# Fitting a minibinder to ParE

This site on ParE, a bacterial plasmid stabilization protein, mixes greasy and charged chemistry. Its helices present Leu14, Val15, Leu18, Ile37 and Phe41 alongside Glu22, Arg30 and Arg42, and a neighbouring strand offers backbone hydrogen bonds. A binder has to cover the hydrocarbon without stranding the polar groups.

Target sequence: MARIRISPRAQADLVQILSTSEARWGAAARRRYSASIAAAFRSIAAEPSSATSRDRAELSPGLRSLHLRHVCRDSRVGRPAHVVFYRAVEPDITEIVRVLHERMEPRRHVRGGRAEPA

Starting binder, 81 residues: QLKKMSKKDLKKMKKMAKKNGPYSPEGLDAFKFYVKAQGQPFEGFDGENLPESEEEEKKDMDLFFKNMNEFFDFQKKLLAQ

All structures and binding effects here are computed, not measured. Each mutant is built on the best design so far, the incumbent, and compared with it. Changes are always in the binder, and target residues are marked as ParE's.

## The third helix and the loops

Glutamate in place of Asn69, with glycine in place of Lys76, is expected to hurt. Glu69 forms a salt bridge with ParE Arg30, but Gly76 gives up the one to ParE Glu22. Glycine also tends to destabilize helices, which may add to the cost.

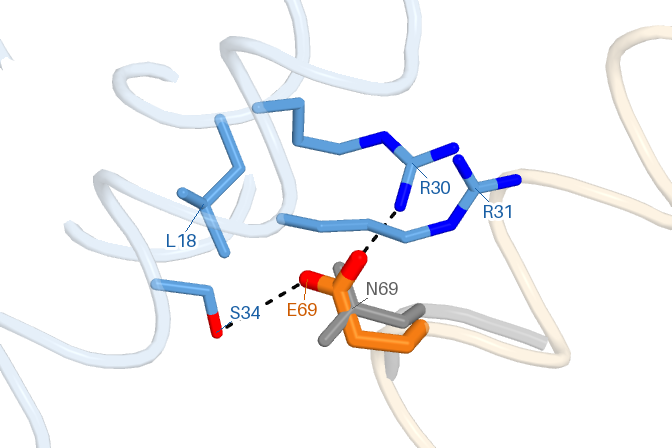
Glutamate (orange) in place of Asn69 (gray), with ParE Arg30, Arg31 and Ser34 (blue). Here and below, any dashes link polar atoms that lie close in one sampled model; the description keeps to bonds found in a majority of the models.

Phenylalanine in place of Tyr23, with glutamate in place of Phe42, makes no clear difference to the prediction. Tyr23's hydrogen bond to the backbone-level contact at ParE Gln16 disappears, and Phe23 only grazes that residue. Binder position 42 hardly engages the target in either form. The starting design stays.

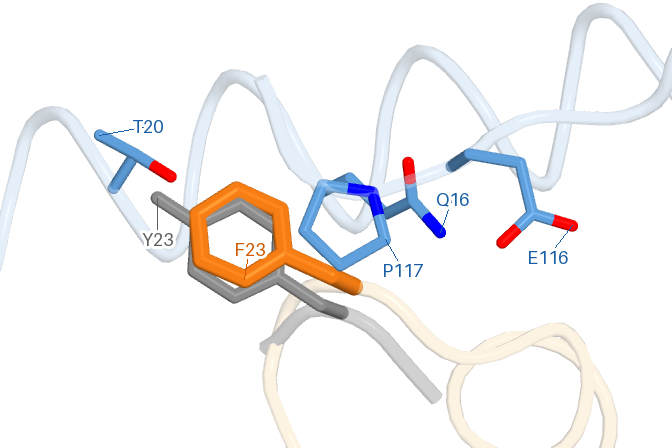
Phenylalanine in place of Tyr23, with ParE Gln16 and Thr20.

Isoleucine in place of Phe72 is expected to help. Both side chains lie against ParE Leu18, Ser19 and Arg30, and isoleucine trades ParE Val15 for Glu22 in this pose. A compact, branched group may fit this helix surface better than a ring. This mutant becomes the incumbent.

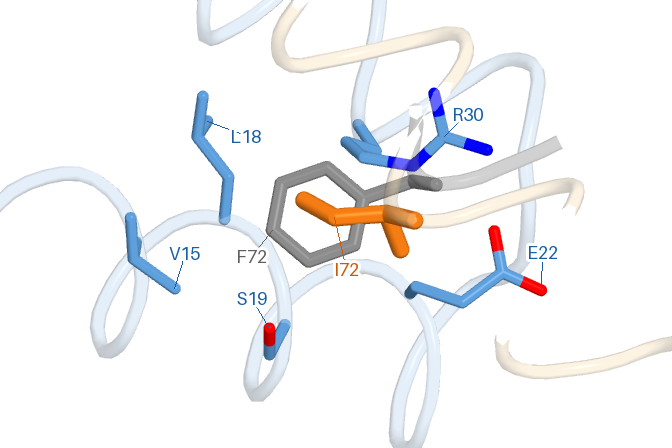
Isoleucine in place of Phe72, with ParE Val15, Leu18, Ser19, Glu22 and Arg30.

With phenylalanine in place of Gly44, predicted binding is about the same, so glycine stays. The backbone hydrogen bond to ParE Gln11 persists, and the ring finds no new partner.

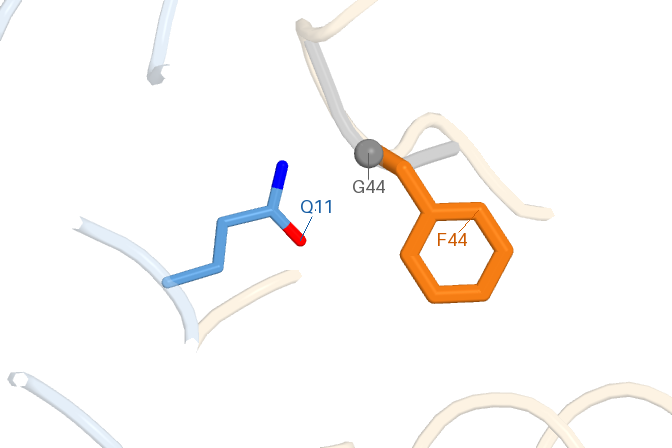
Phenylalanine in place of Gly44, with ParE Gln11.

Leucine in place of Glu57, with aspartate in place of Asn69, makes binding more likely, by the model. Leu57 gives up a hydrogen bond to ParE Ile4's backbone and rests against ParE Arg42, whose long stem suits a hydrophobic neighbour. Asp69 exchanges hydrogen bonds to ParE Arg30 and Ser34 for a salt bridge with that arginine. Elsewhere, Tyr23 now touches ParE Val15 and hydrogen-bonds to ParE Ser19. The credit cannot be divided, and both changes enter the incumbent.

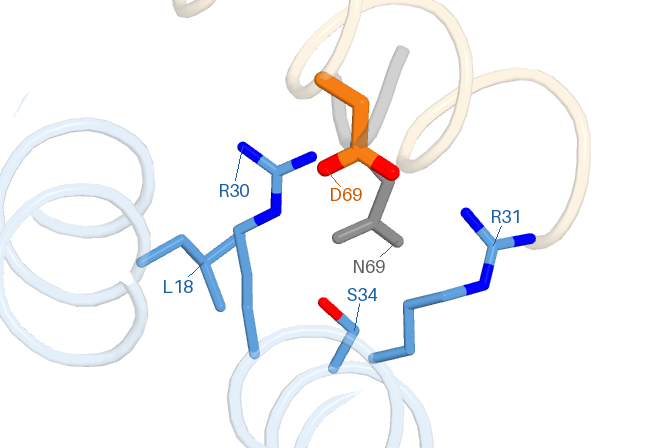
Aspartate in place of Asn69, with ParE Arg30, Arg31 and Ser34.

## Along ParE's first helix

Leucine in place of Tyr23, with tyrosine in place of Leu28, is expected to hurt. Tyr28 keeps ParE Gln11 and adds ParE Pro8, but Leu23 loses tyrosine's hold on ParE Val15, Gln16 and Ser19. That loss plausibly outweighs the gain.

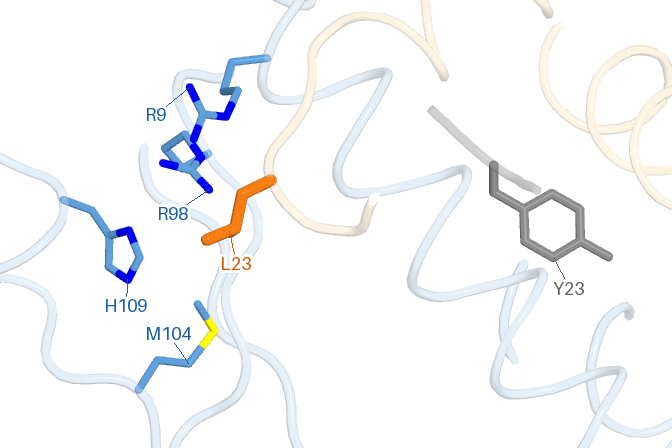
Leucine in place of Tyr23, the old binder laid onto the new pose, with ParE Arg9, Arg98, Met104 and His109.

A mutant with serine in place of Tyr23 and aspartate in place of Ile72 is far less likely to bind, by the model. No reliable pose emerges, so its contacts cannot be read. Both original residues cover ParE Val15 and Ser19, and small polar replacements probably serve that patch poorly.

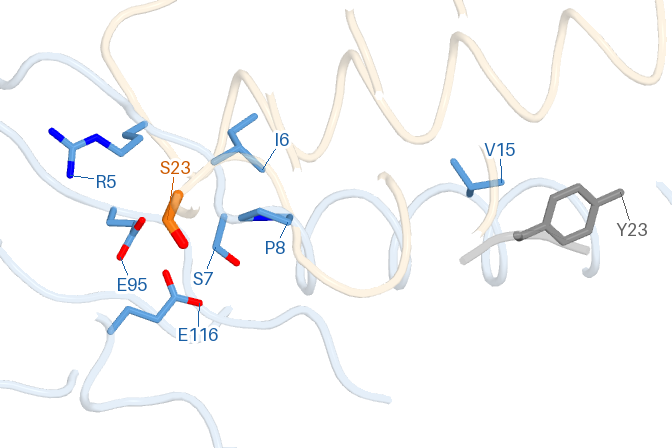
Serine in place of Tyr23, laid onto the earlier pose, with ParE residues including Pro8 and Val15.

## The hydrophobic centre

Threonine in place of Ser53, with leucine in place of Met61, is expected to hurt. Position 53 still only brushes ParE Met1. Leu61 keeps ParE Phe41 but moves from ParE Ala38 to Arg42; methionine's flexible chain may follow this surface better.

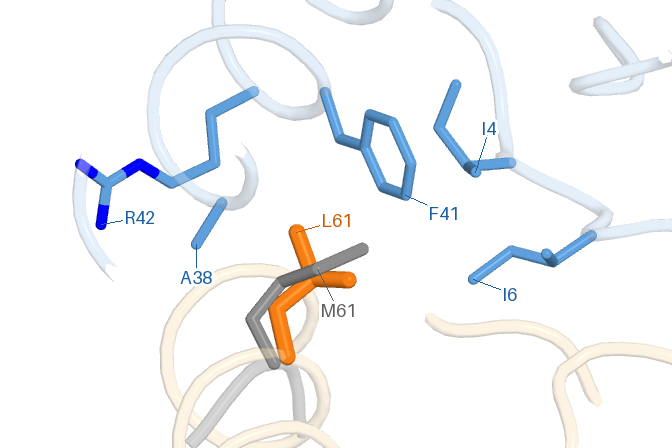
Leucine in place of Met61, with ParE Ala38, Phe41 and Arg42.

Lysine in place of Asp29, with methionine in place of Phe65, makes binding less likely, by the model. Position 29 has no lasting target contact either way. Met65 keeps ParE Ile37 and Ala38 and gains ParE Phe41, but loses ParE Leu18 and Ser34. The broad ring seems better able to span both helices.

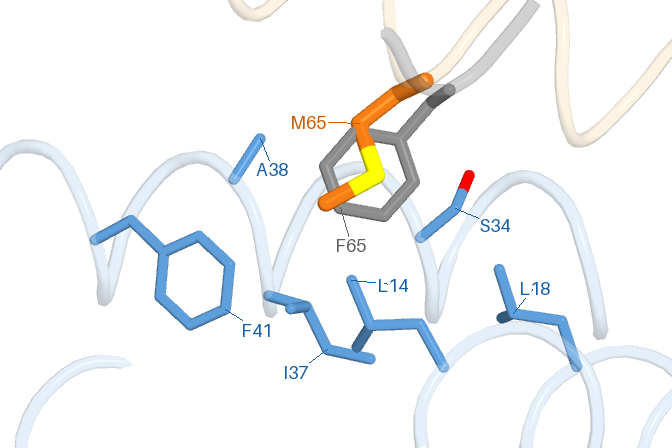
Methionine in place of Phe65, with ParE Leu18, Ser34, Ile37, Ala38 and Phe41.

Leucine in place of Met68 is expected to hurt. It extends the contact from ParE Val15 to ParE Leu14 and Leu18, so local packing does not explain the result. Tyr23 loses ParE Val15 and Ser19, but that recurs in many mutants and may not be the cause.

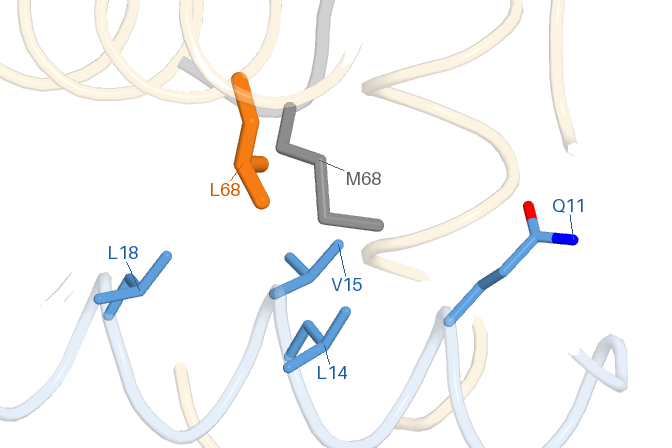
Leucine in place of Met68, with ParE Leu14, Val15 and Leu18.

## The strand and the rim

Glutamine in place of Tyr23, with aspartate in place of Leu50, is expected to hurt badly. Gln23 keeps ParE Gln16 and makes a backbone hydrogen bond with ParE Arg9, but leaves ParE Val15 and Ser19. Asp50 stays beside ParE Arg3 without a salt bridge and loses ParE Ile4. Either loss of hydrophobic cover could be responsible.

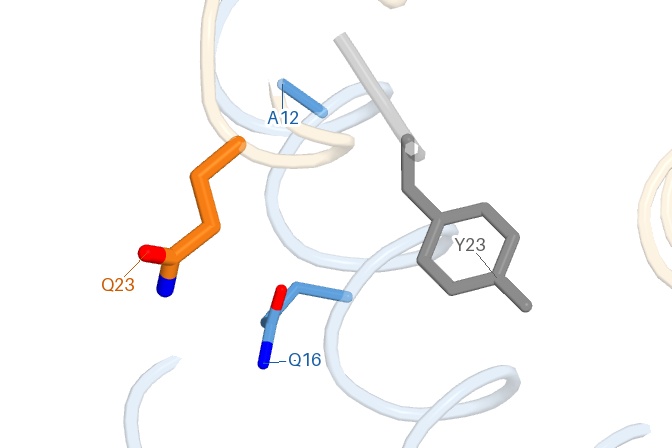
Glutamine in place of Tyr23, the old binder laid onto the new pose, with ParE Ala12 and Gln16.

Arginine in place of Glu54, with leucine in place of Phe64, makes binding much less likely, by the model. Arg54 settles against ParE Met1. Where Phe64 fills the space among ParE Ile6, Gln11 and Leu14, leucine scarcely reaches the first of these, probably leaving a gap.

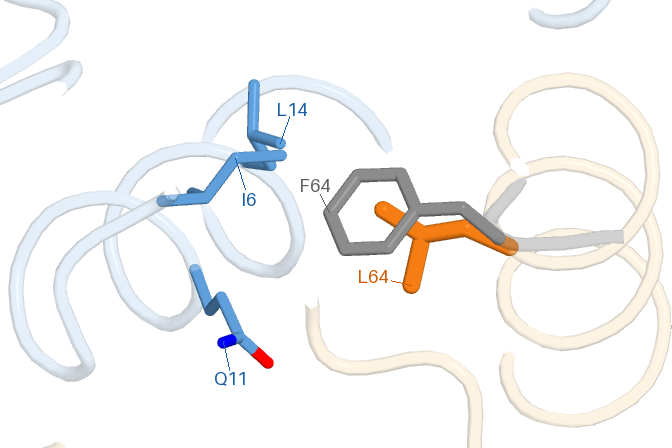
Leucine in place of Phe64, with ParE Ile6, Gln11 and Leu14.

A large setback is predicted for serine in place of Glu52 with methionine in place of Ile72. Ser52 still touches ParE Arg3 but cannot keep the salt bridge. Met72 retains isoleucine's partners and adds ParE Arg30. The lost charge pair is the more visible explanation, though methionine's flexibility may also cost something.

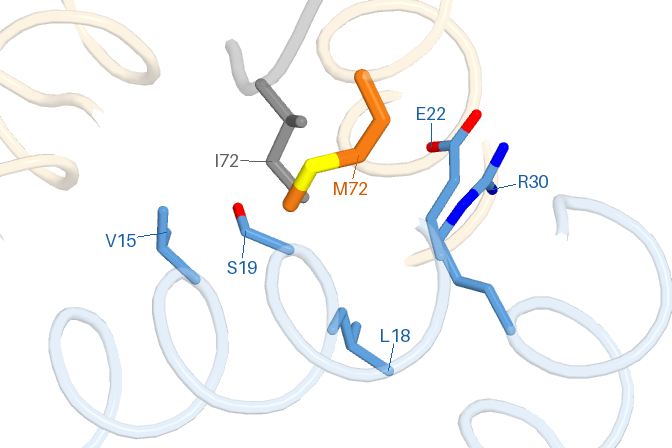
Methionine in place of Ile72, with ParE Val15, Leu18, Ser19 and Arg30.

Tyrosine in place of Asp69 is expected to hurt greatly. The salt bridge with ParE Arg30 vanishes, the ring lies against ParE Glu22 instead, and the binder shifts. Asparagine also engaged that arginine, so bulk may matter as well as charge.

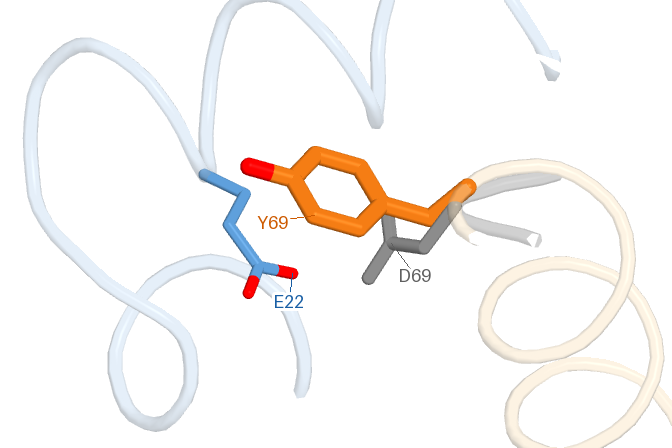
Tyrosine in place of Asp69, the old binder laid onto the new pose, with ParE Glu22.

With arginine in place of Gly27, the model finds binding less likely. Glycine has no steady partner, whereas arginine reaches ParE Val15 and Tyr23 loses it. The long side chain may be crowding the tyrosine out.

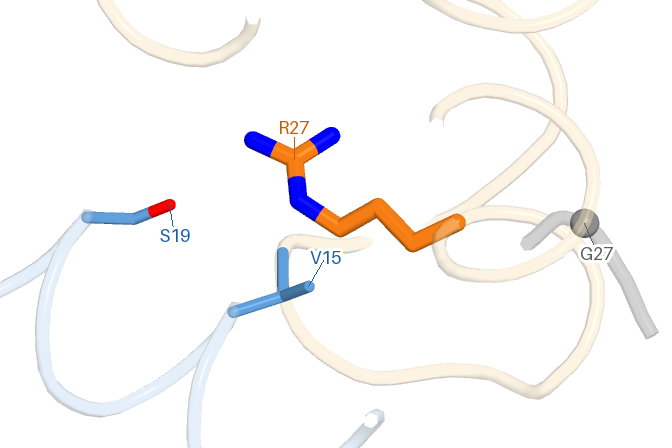
Arginine in place of Gly27, with ParE Val15 and Ser19.

Alanine in place of Leu50, with serine in place of Leu57, is expected to hurt severely. Ala50 leaves ParE Arg3 and Ile4 for Ile93. Ser57 abandons ParE Arg42, touches ParE Arg3 and hydrogen-bonds to ParE Ile4's backbone. The pose shifts, suggesting that the new bond cannot replace the leucines' bulk.

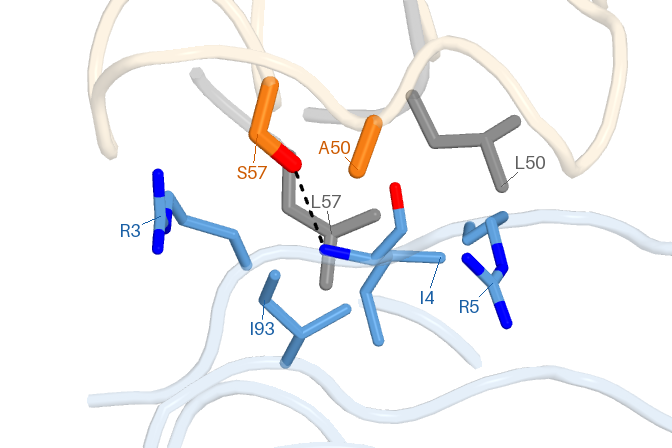
Alanine in place of Leu50 and serine in place of Leu57, the old binder laid onto the new pose, with ParE Arg3, Ile4, Arg5 and Ile93.

## What ParE asks of a binder

The best design carries Leu57, Asp69 and Ile72. It has a confidently predicted interface and, by the model, is far more likely to bind than the starting design.

Final binder: QLKKMSKKDLKKMKKMAKKNGPYSPEGLDAFKFYVKAQGQPFEGFDGENLPESEEELKKDMDLFFKNMDEFIDFQKKLLAQ

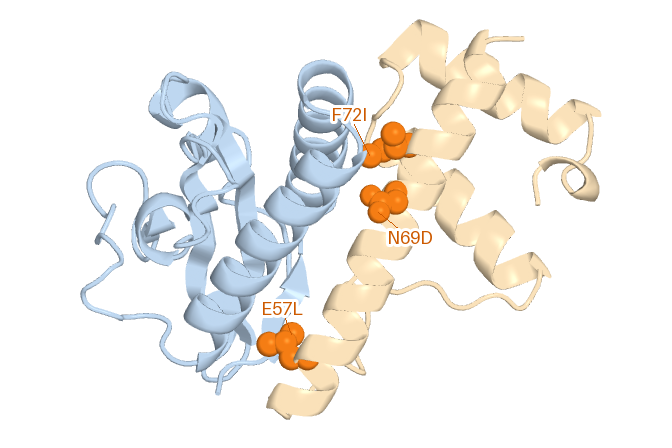
The final complex, with ParE pale blue, the binder pale orange and the changed side chains as orange spheres.

The predictions favor a hydrophobic face on the binder's third helix: aromatic rings at 64 and 65, methionines at 61 and 68, leucine at 57 and isoleucine at 72. These cover ParE Ile6, Leu14, Val15, Leu18, Ile37, Phe41 and Arg42. In the loops, they favor Tyr23 over ParE Val15 and Ser19, and Leu50 along the strand, where Phe45 pairs its backbone with ParE Ile6. At the rim they favor complementary charges: Glu52 for ParE Arg3, Asp69 for ParE Arg30 and Lys76 for ParE Glu22.

Many of these preferences rest on paired changes; those at 27, 68, 69 and 72 have single-change support. The predictions argue against shrinking hydrophobic anchors or making them polar, removing rim salt bridges, and putting tyrosine at 69 or arginine at 27. Extra contacts alone do not make a better predicted binder.